Editing a nanobody against a DUF3850 domain-containing protein

The target is a DUF3850 domain-containing protein from an unclassified Cornellvirus, possibly a single domain of it: MQMTRELKIYPEYFYGVVTGVKKAELRRTDDRTFNTGDLLVLHECTDGKYTGQQIAARITDVSDVTQFVGKPMALLSFELCD

The starting binder is a nanobody, numbered sequentially along its chain: QVQLQESGGGSVQAGGSLTLSCAASGYTDNILVMGWFRQAPGKENEGVAAIFVPIGLITYADSVKGRFTISRDNAKDTVYLRMNSLKPEDTAIYYCASLVRNKKTGKTTIYWGQGTQVTVSS

Co-folded model of the target and the binder:
């Protein structure tokens, strides 16, 4: 089953995603699971407030990096949706 | 396949410095993480430092922050661990590790070097 995941992202990183420069995110996994094929909806947010901008991306790879970080963490690779 | 080869280990007195190197070869275009782990006698393997290649993030274990520095060269085939202010507690076999994504399957695998001994005397 493919899921939609709603995530907050700071404006500077949001810009990188929109322009296609930023193609990966590091996210905690202690309270959720990410799977290849899941839809990420990234909401631009600053100082606890949404700006109203959002973008959708498809997860193309999920890599468990817990051993490298020492806490539950995944490196999410993604592509923008057309 | 990625092959990892460490170098630079040895013996030093407490307070001394060493720099470890890890040369990666083979299919290096798909490396996601390069990092260092260590295993002291009778202890579990622990992560020391890592570079998350796609995002440029660097992480350190709390026990080495401020003393160790990880870096990667411009060719992106070699990572370094500069270890300053060494303590006897840093004595361990240090392993280079790499997380690599298989382009065909999308699955990731951790590759390990053979390890290099670091010994810090009082």
């Amino acid at each position: 089953m493919q899921m939609t995941r709603e995530l907050k992202i700071y404006p500077e990183y949001f810009y990188g995603v929109v322009t296609g420069v930023k193609k990966a995110e590091l996210r905690r996994t202690d309270d959720r699971t990410f799977n290849t094929g899941d839809l990420l909806v990234l909401h631009e947010c600053t100082d606890g407030k949404y700006t109203g901008q959002q973008i959708a991306a498809r997860i193309t790879d999920v890599s468990d990096v817990t051993q490298f970080v020492g806490k539950p963490m995944a490196l999410l690779s993604f592509e923008l949706c057309d | 396949q990625v092959q990892l080869q460490e170098s630079g280990g040895g013996s030093v007195q407490a307070g001394g410095s060493l720099t470890l190197s890890c040369a990666a070869s083979g299919y290096t275009d798909n490396i996601l993480v390069m990092g260092w782990f260590r295993q002291a006698p009778g202890k579990e393997n622990e992560g020391v430092a890592a570079i998350f290649v796609p995002i440029g993030l660097i992480t350190y274990a709390d026990s080495v922050k401020g003393r160790f520095t990880i870096s990667r060269d411009n060719a992106k085939d070699t990572v370094y661990l500069r270890m300053n202010s060494l303590k006897p507690e840093d004595t361990a076999i240090y392993y280079c590790a790499s997380l690599v994504r298989n382009k065909k399957t999308g699955k990731t695998t951790i590759y390990w070097g053979q390890g290099t001994q670091v010994t810090v005397s009082s």

Every structure and binding outcome here is a computed prediction, and none comes from measurement.

What happens when the binder changes V to M at position 33, A to I at 97, L to T at 99 and I to H at 110? Predicted binding is much weaker. The original residues, one in CDR1 and the rest in CDR3, all pack against F68 on a target helix, and the variant cannot be placed reliably. Adding bulk and polarity around that ring may spoil its hydrophobic pocket, though no single edit can be blamed. The starting design remains the baseline, the design that each step edits and is compared with.

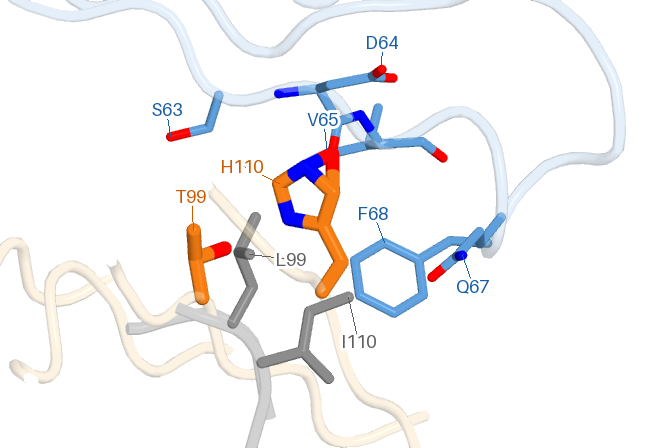
I to H at 110 and L to T at 99 near target V65, Q67 and F68, with old side chains gray, new ones orange and target residues blue. Each close-up shows one of several predicted models, with close polar atoms joined by dashes; the text follows the consensus of the predictions, so the two can differ.

How does the binder fare with L to Q at position 32, A to F at 50, I to Y at 55 and R to K at 101? It comes out behind in the prediction. In the baseline, L32 grazes target D61, S63 and L75, and R101 rests against D61. In CDR2, A50 meets target F68 and I55 meets A24 and L26. The new rings could crowd these spots, but with no dependable pose that is a guess. The edits are dropped.

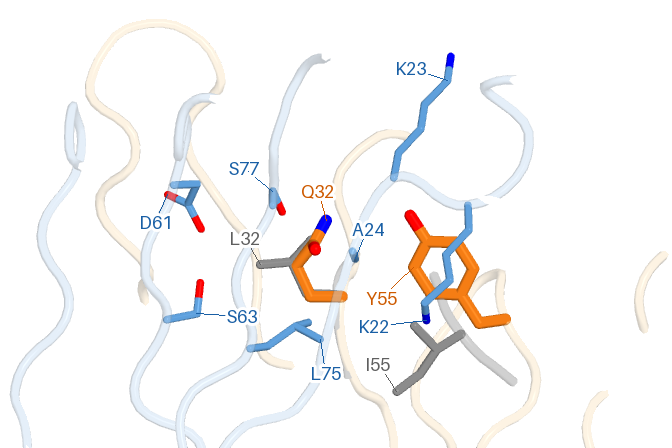
I to Y at 55 and L to Q at 32, overlaid on the baseline's pose, with target A24, D61, S63 and L75.

What does T to Y at position 108 do? This CDR3 edit is expected to hurt. The binder's T108 only brushes S63 on a target strand, and the variant has no settled pose. A bulky ring may suit this polar patch poorly, so threonine stays.

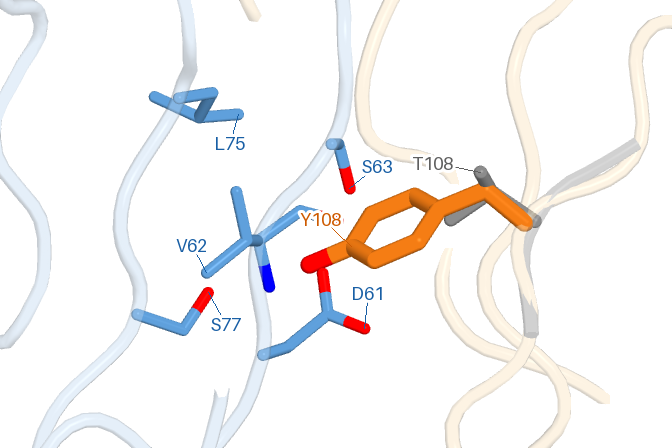
T to Y at 108, overlaid on the baseline's pose, with target D61, V62 and S63.

What about L to I at position 99 with R to I at 101? The result is expected to be a weaker binder and is set aside. Binder L99 lies against target F68 and R101 against D61, while the variant's placement is uncertain. Losing a positive charge beside an aspartate is a plausible cost, as is changing the shape of the side chain next to F68.

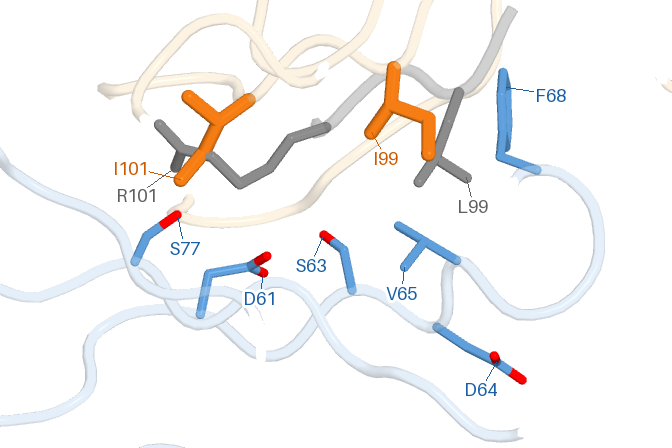
L to I at 99 and R to I at 101, with target D61, S63, V65 and F68.

What follows from T to K at position 108? Predicted binding is much stronger. Where threonine hardly reached the target, K108 forms a salt bridge with D61, hydrogen-bonds to the backbone of V62 and packs against S63. Lysine's long, flexible chain and positive tip appear to match this acidic strand in a way that threonine and tyrosine do not. This design becomes the baseline.

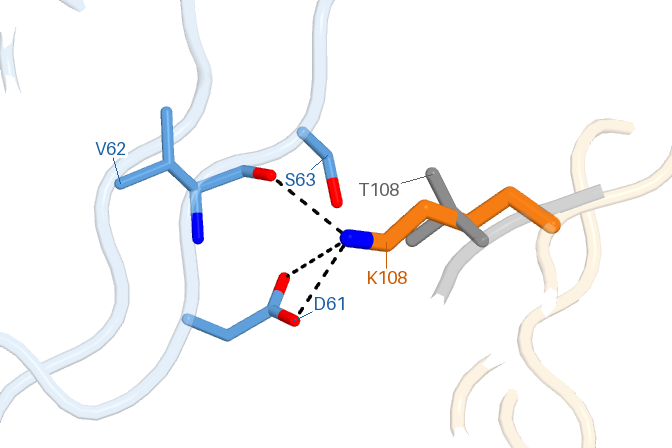
T to K at 108, with target D61, V62 and S63.

How does V to A at position 33 turn out? It is expected to hurt a great deal. Like valine, the binder's A33 touches target F68, and the binder even adds contacts, from F52 to F68 and from I55 to L26. These contacts do not explain the loss. The smaller side chain may leave a gap among its present neighbors, and valine is retained.

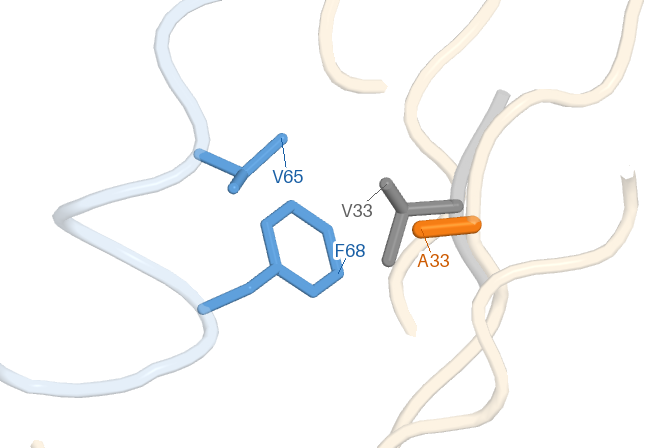
V to A at 33, with target V65 and F68.

What if S to L at position 98 is paired with K to Y at 108? The pair comes out far behind in the prediction and is discarded. Binder S98 has only a glancing contact with target F68, but K108 holds D61, V62 and S63. No reliable pose emerges. Tyrosine cannot form lysine's salt bridge, which is a likely cause, although the larger leucine may contribute.

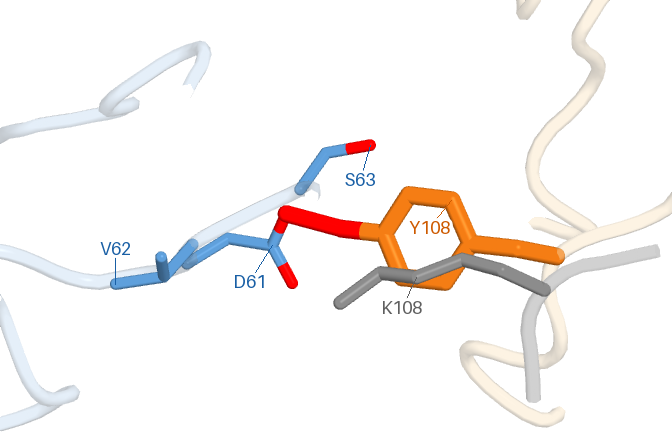
K to Y at 108, with target D61, V62 and S63.

What comes of F to I at position 52 and I to V at 55? Together these CDR2 edits are expected to help. Binder F52 packs on target L26, V65 and V69, whereas I52 packs on L26 and L75. V55 keeps isoleucine's contact with A24. Elsewhere, binder V33 now reaches target V65 and binder T59 reaches V69. Smaller hydrophobic side chains may let the loop settle better on this nonpolar surface. Both edits enter the baseline.

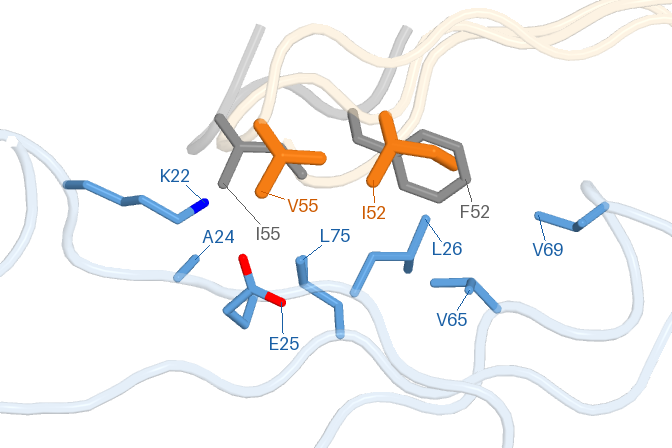
F to I at 52 and I to V at 55, with target A24, L26, V65, V69 and L75.

What is the effect of L to I at position 57, S to G at 98, L to F at 99 and I to H at 110? Predicted binding is about the same. Binder I57 keeps the contact with target L26, G98 still only skims F68, and H110 packs on F68 as isoleucine did. F99 touches V65 as well as F68. Binder V55 also gains target L75, and K108 gains a hydrogen bond to S63. The extra contacts bring no clear benefit, so the baseline stands.

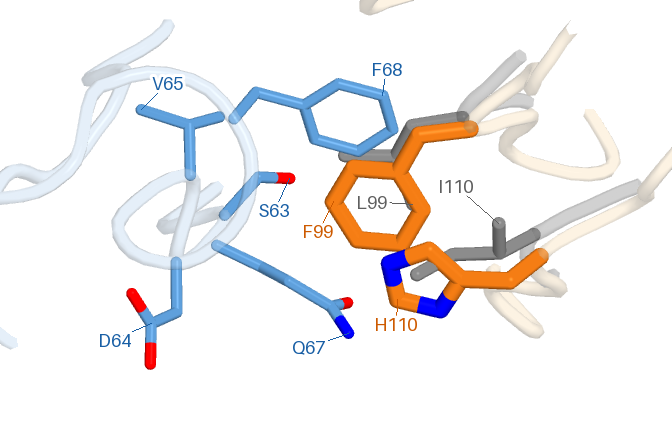
L to F at 99 and I to H at 110, with target S63, V65, Q67 and F68.

How do N to R at position 30, V to A at 33, R to K at 101 and I to V at 110 fare together? They come out level in the prediction and are not kept. Binder position 30 has no stable contact either way. K101 preserves the salt bridge that R101 makes with target D61 in this baseline, and V110 stays on F68. A33 keeps F68 but loses V65, while binder I52 picks up V65 and V69, and V55 picks up L26. Alanine was predicted to be costly earlier, so its effect seems to depend on its surroundings, perhaps including the reshaped CDR2.

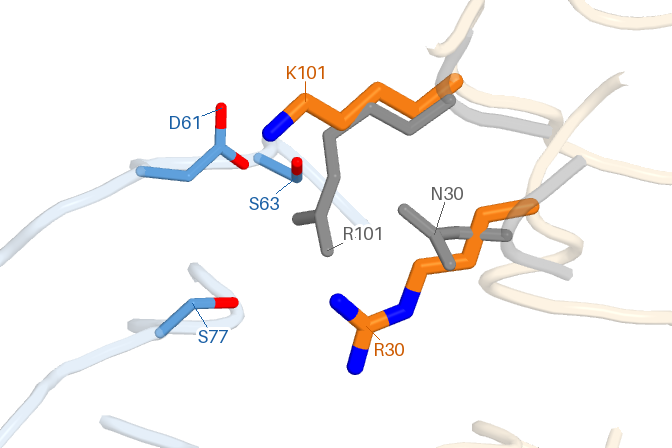
R to K at 101 and N to R at 30, with target D61, S63 and S77.

What does K to R at position 104 bring? It is expected to make little difference. Neither side chain at this CDR3 position has a lasting contact with the target, and the charge is unchanged. Lysine stays.

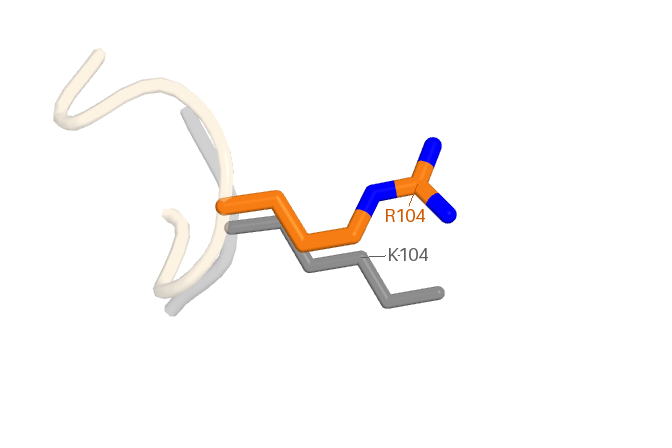
K to R at 104, with no target residue close enough to draw.

And D to Y at position 29? Predicted binding hardly moves. Trading an acid for an aromatic ring is a big chemical change, but neither residue steadily engages the target from this part of CDR1. The baseline keeps its aspartate.

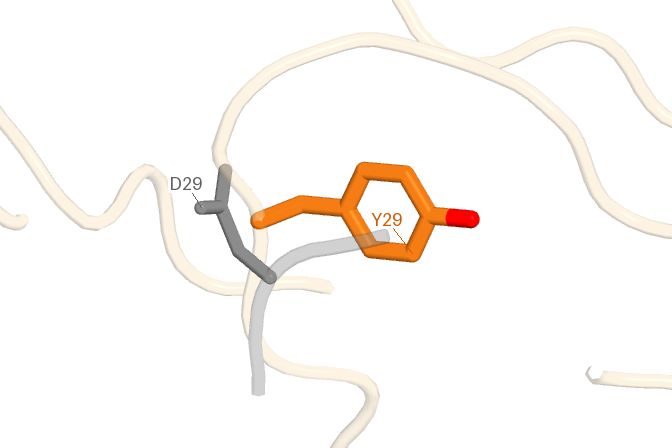
D to Y at 29, with no target residue near enough to show.

What results from V to A at position 33, L to F at 57, R to K at 101 and I to V at 110? This design is expected to be a stronger binder. Binder F57 keeps leucine's contact with target L26 and extends to V69. A33 gives up V65 but stays on F68, as does V110, and K101 maintains the salt bridge with D61. Binder I52 gains target V65 and V69, and V55 gains L75.

The edits at 33, 101 and 110 made no net difference when they came with R30. That points to F57, whose broad ring may span the gap between the target's strand and helix, although it is never tested alone. All four edits pass into the baseline.

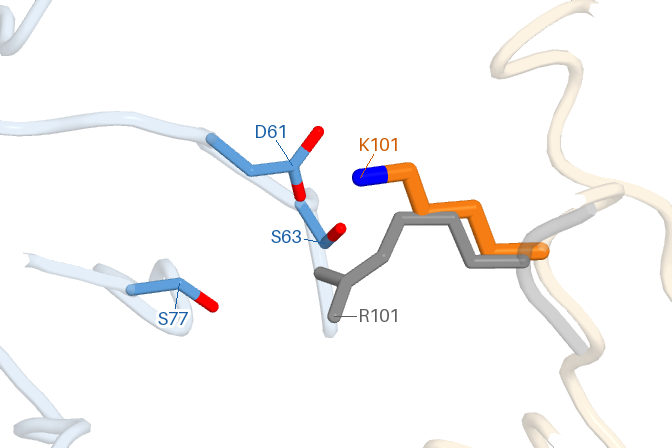
R to K at 101, with target D61, S63 and S77.

What happens with L to W at position 32 and G to Q at 35? Predicted binding is far weaker. Binder W32 adds target D61 and S63 to leucine's contact with L75. Q35 packs on F68, which glycine only grazed, and hydrogen-bonds to the backbone of Q67. However, the binder's framework residue F37 loses Q67 and F68, and its A97 loses F68. The added bulk may push the helix out of its seat, and neither edit is kept.

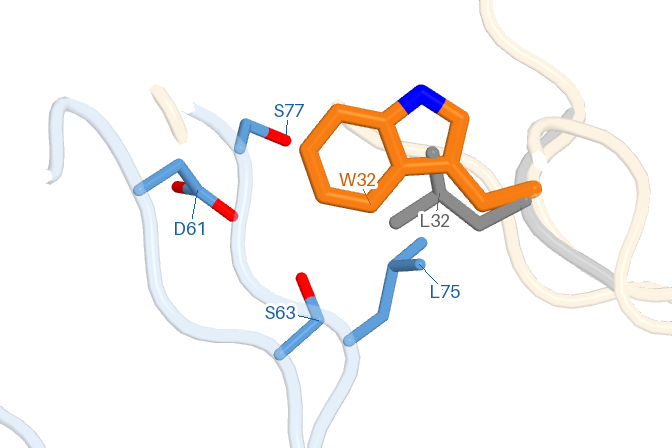
L to W at 32, with target D61, S63, L75 and S77.

How does M to T at position 34 compare? It is expected to neither help nor hurt. Both residues make only marginal contact with target F68. This position usually points into a nanobody's core, which could explain its small influence on the interface. Methionine remains.

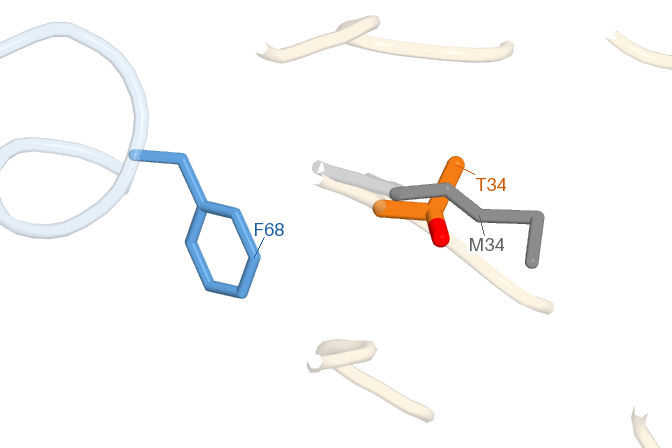
M to T at 34, with target F68.

What about G to I at position 35 with K to R at 101? The variant falls far behind in the prediction and is dropped. Binder R101 makes the same salt bridge with target D61 as lysine, and I35 packs on F68. Once again, binder F37 loses target Q67 and F68, and A97 loses F68. Since polar glutamine and nonpolar isoleucine both accompany these losses, the likely problem is size at position 35, though neither is tried alone.

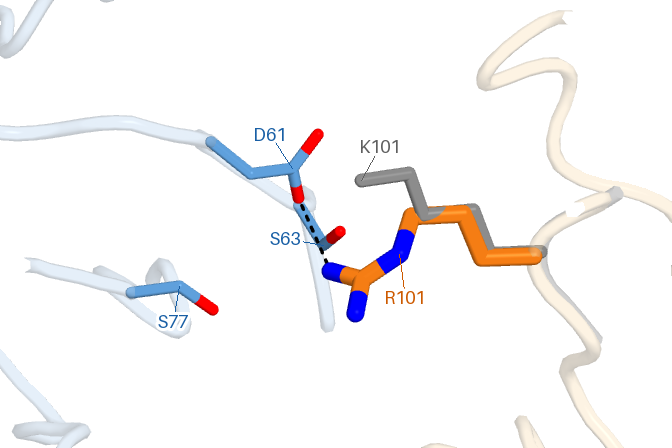
K to R at 101, with target D61, S63 and S77.

What does K to R at both positions 103 and 104 do? Predicted binding is essentially unchanged. These CDR3 residues keep their charge and have no consistent target contact before or after, so the baseline is left as it is.

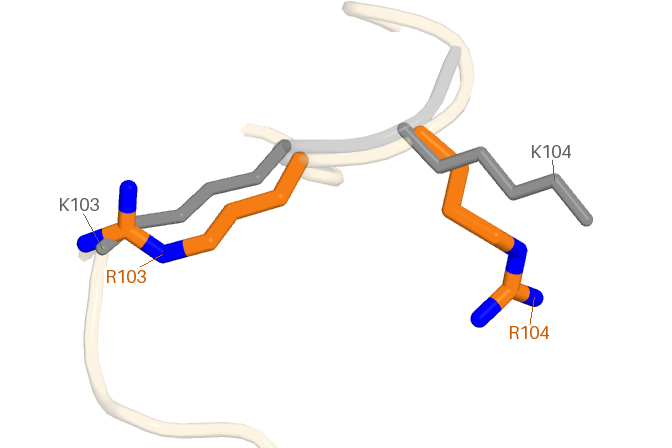
K to R at 103 and 104, with no target residue close enough to draw.

The best design overall is the baseline that introduced F57. It carries A33, I52, V55, F57, K101, K108 and V110, has a confidently modelled interface, and is predicted to bind much more strongly than the starting nanobody: QVQLQESGGGSVQAGGSLTLSCAASGYTDNILAMGWFRQAPGKENEGVAAIIVPVGFITYADSVKGRFTISRDNAKDTVYLRMNSLKPEDTAIYYCASLVKNKKTGKKTVYWGQGTQVTVSS

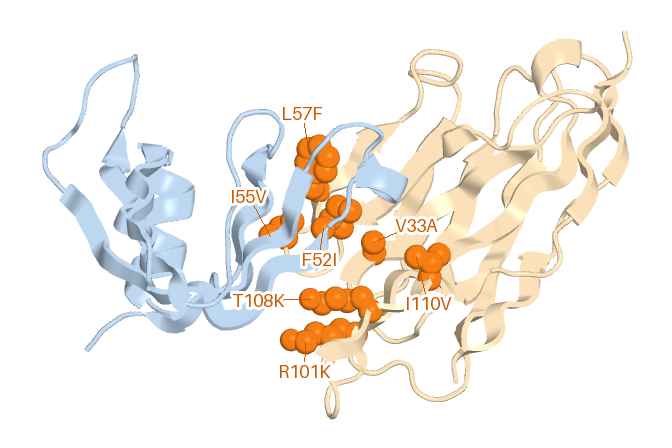
The whole final complex, with the target pale blue, the binder pale orange and side chains that differ from the start as orange spheres.

Against this target, the predictions favor a roomy, mostly hydrophobic pocket for F68, lined by binder A33, F37, A50, A97, L99 and V110. Glycine at 35 appears to leave the space this ring needs. Positions 99 and 110 allow some variation, while alanine at 33 is tolerated only in the later designs.

For the target's nonpolar patch of A24, L26, V65, V69 and L75, the predictions favor compact aliphatic residues at binder positions 52 and 55 and probably an aromatic ring at 57, supported by L32, P54 and T59. Near target D61 they favor positive charge. Lysine at binder position 108 is the clearest single predicted gain, and either lysine or arginine at 101 can form a salt bridge there.

The predictions argue against tyrosine at 108, larger side chains at 35, and new contacts that come at the expense of the pocket around F68. The edits tried at 29, 34, 103 and 104 offer little predicted benefit.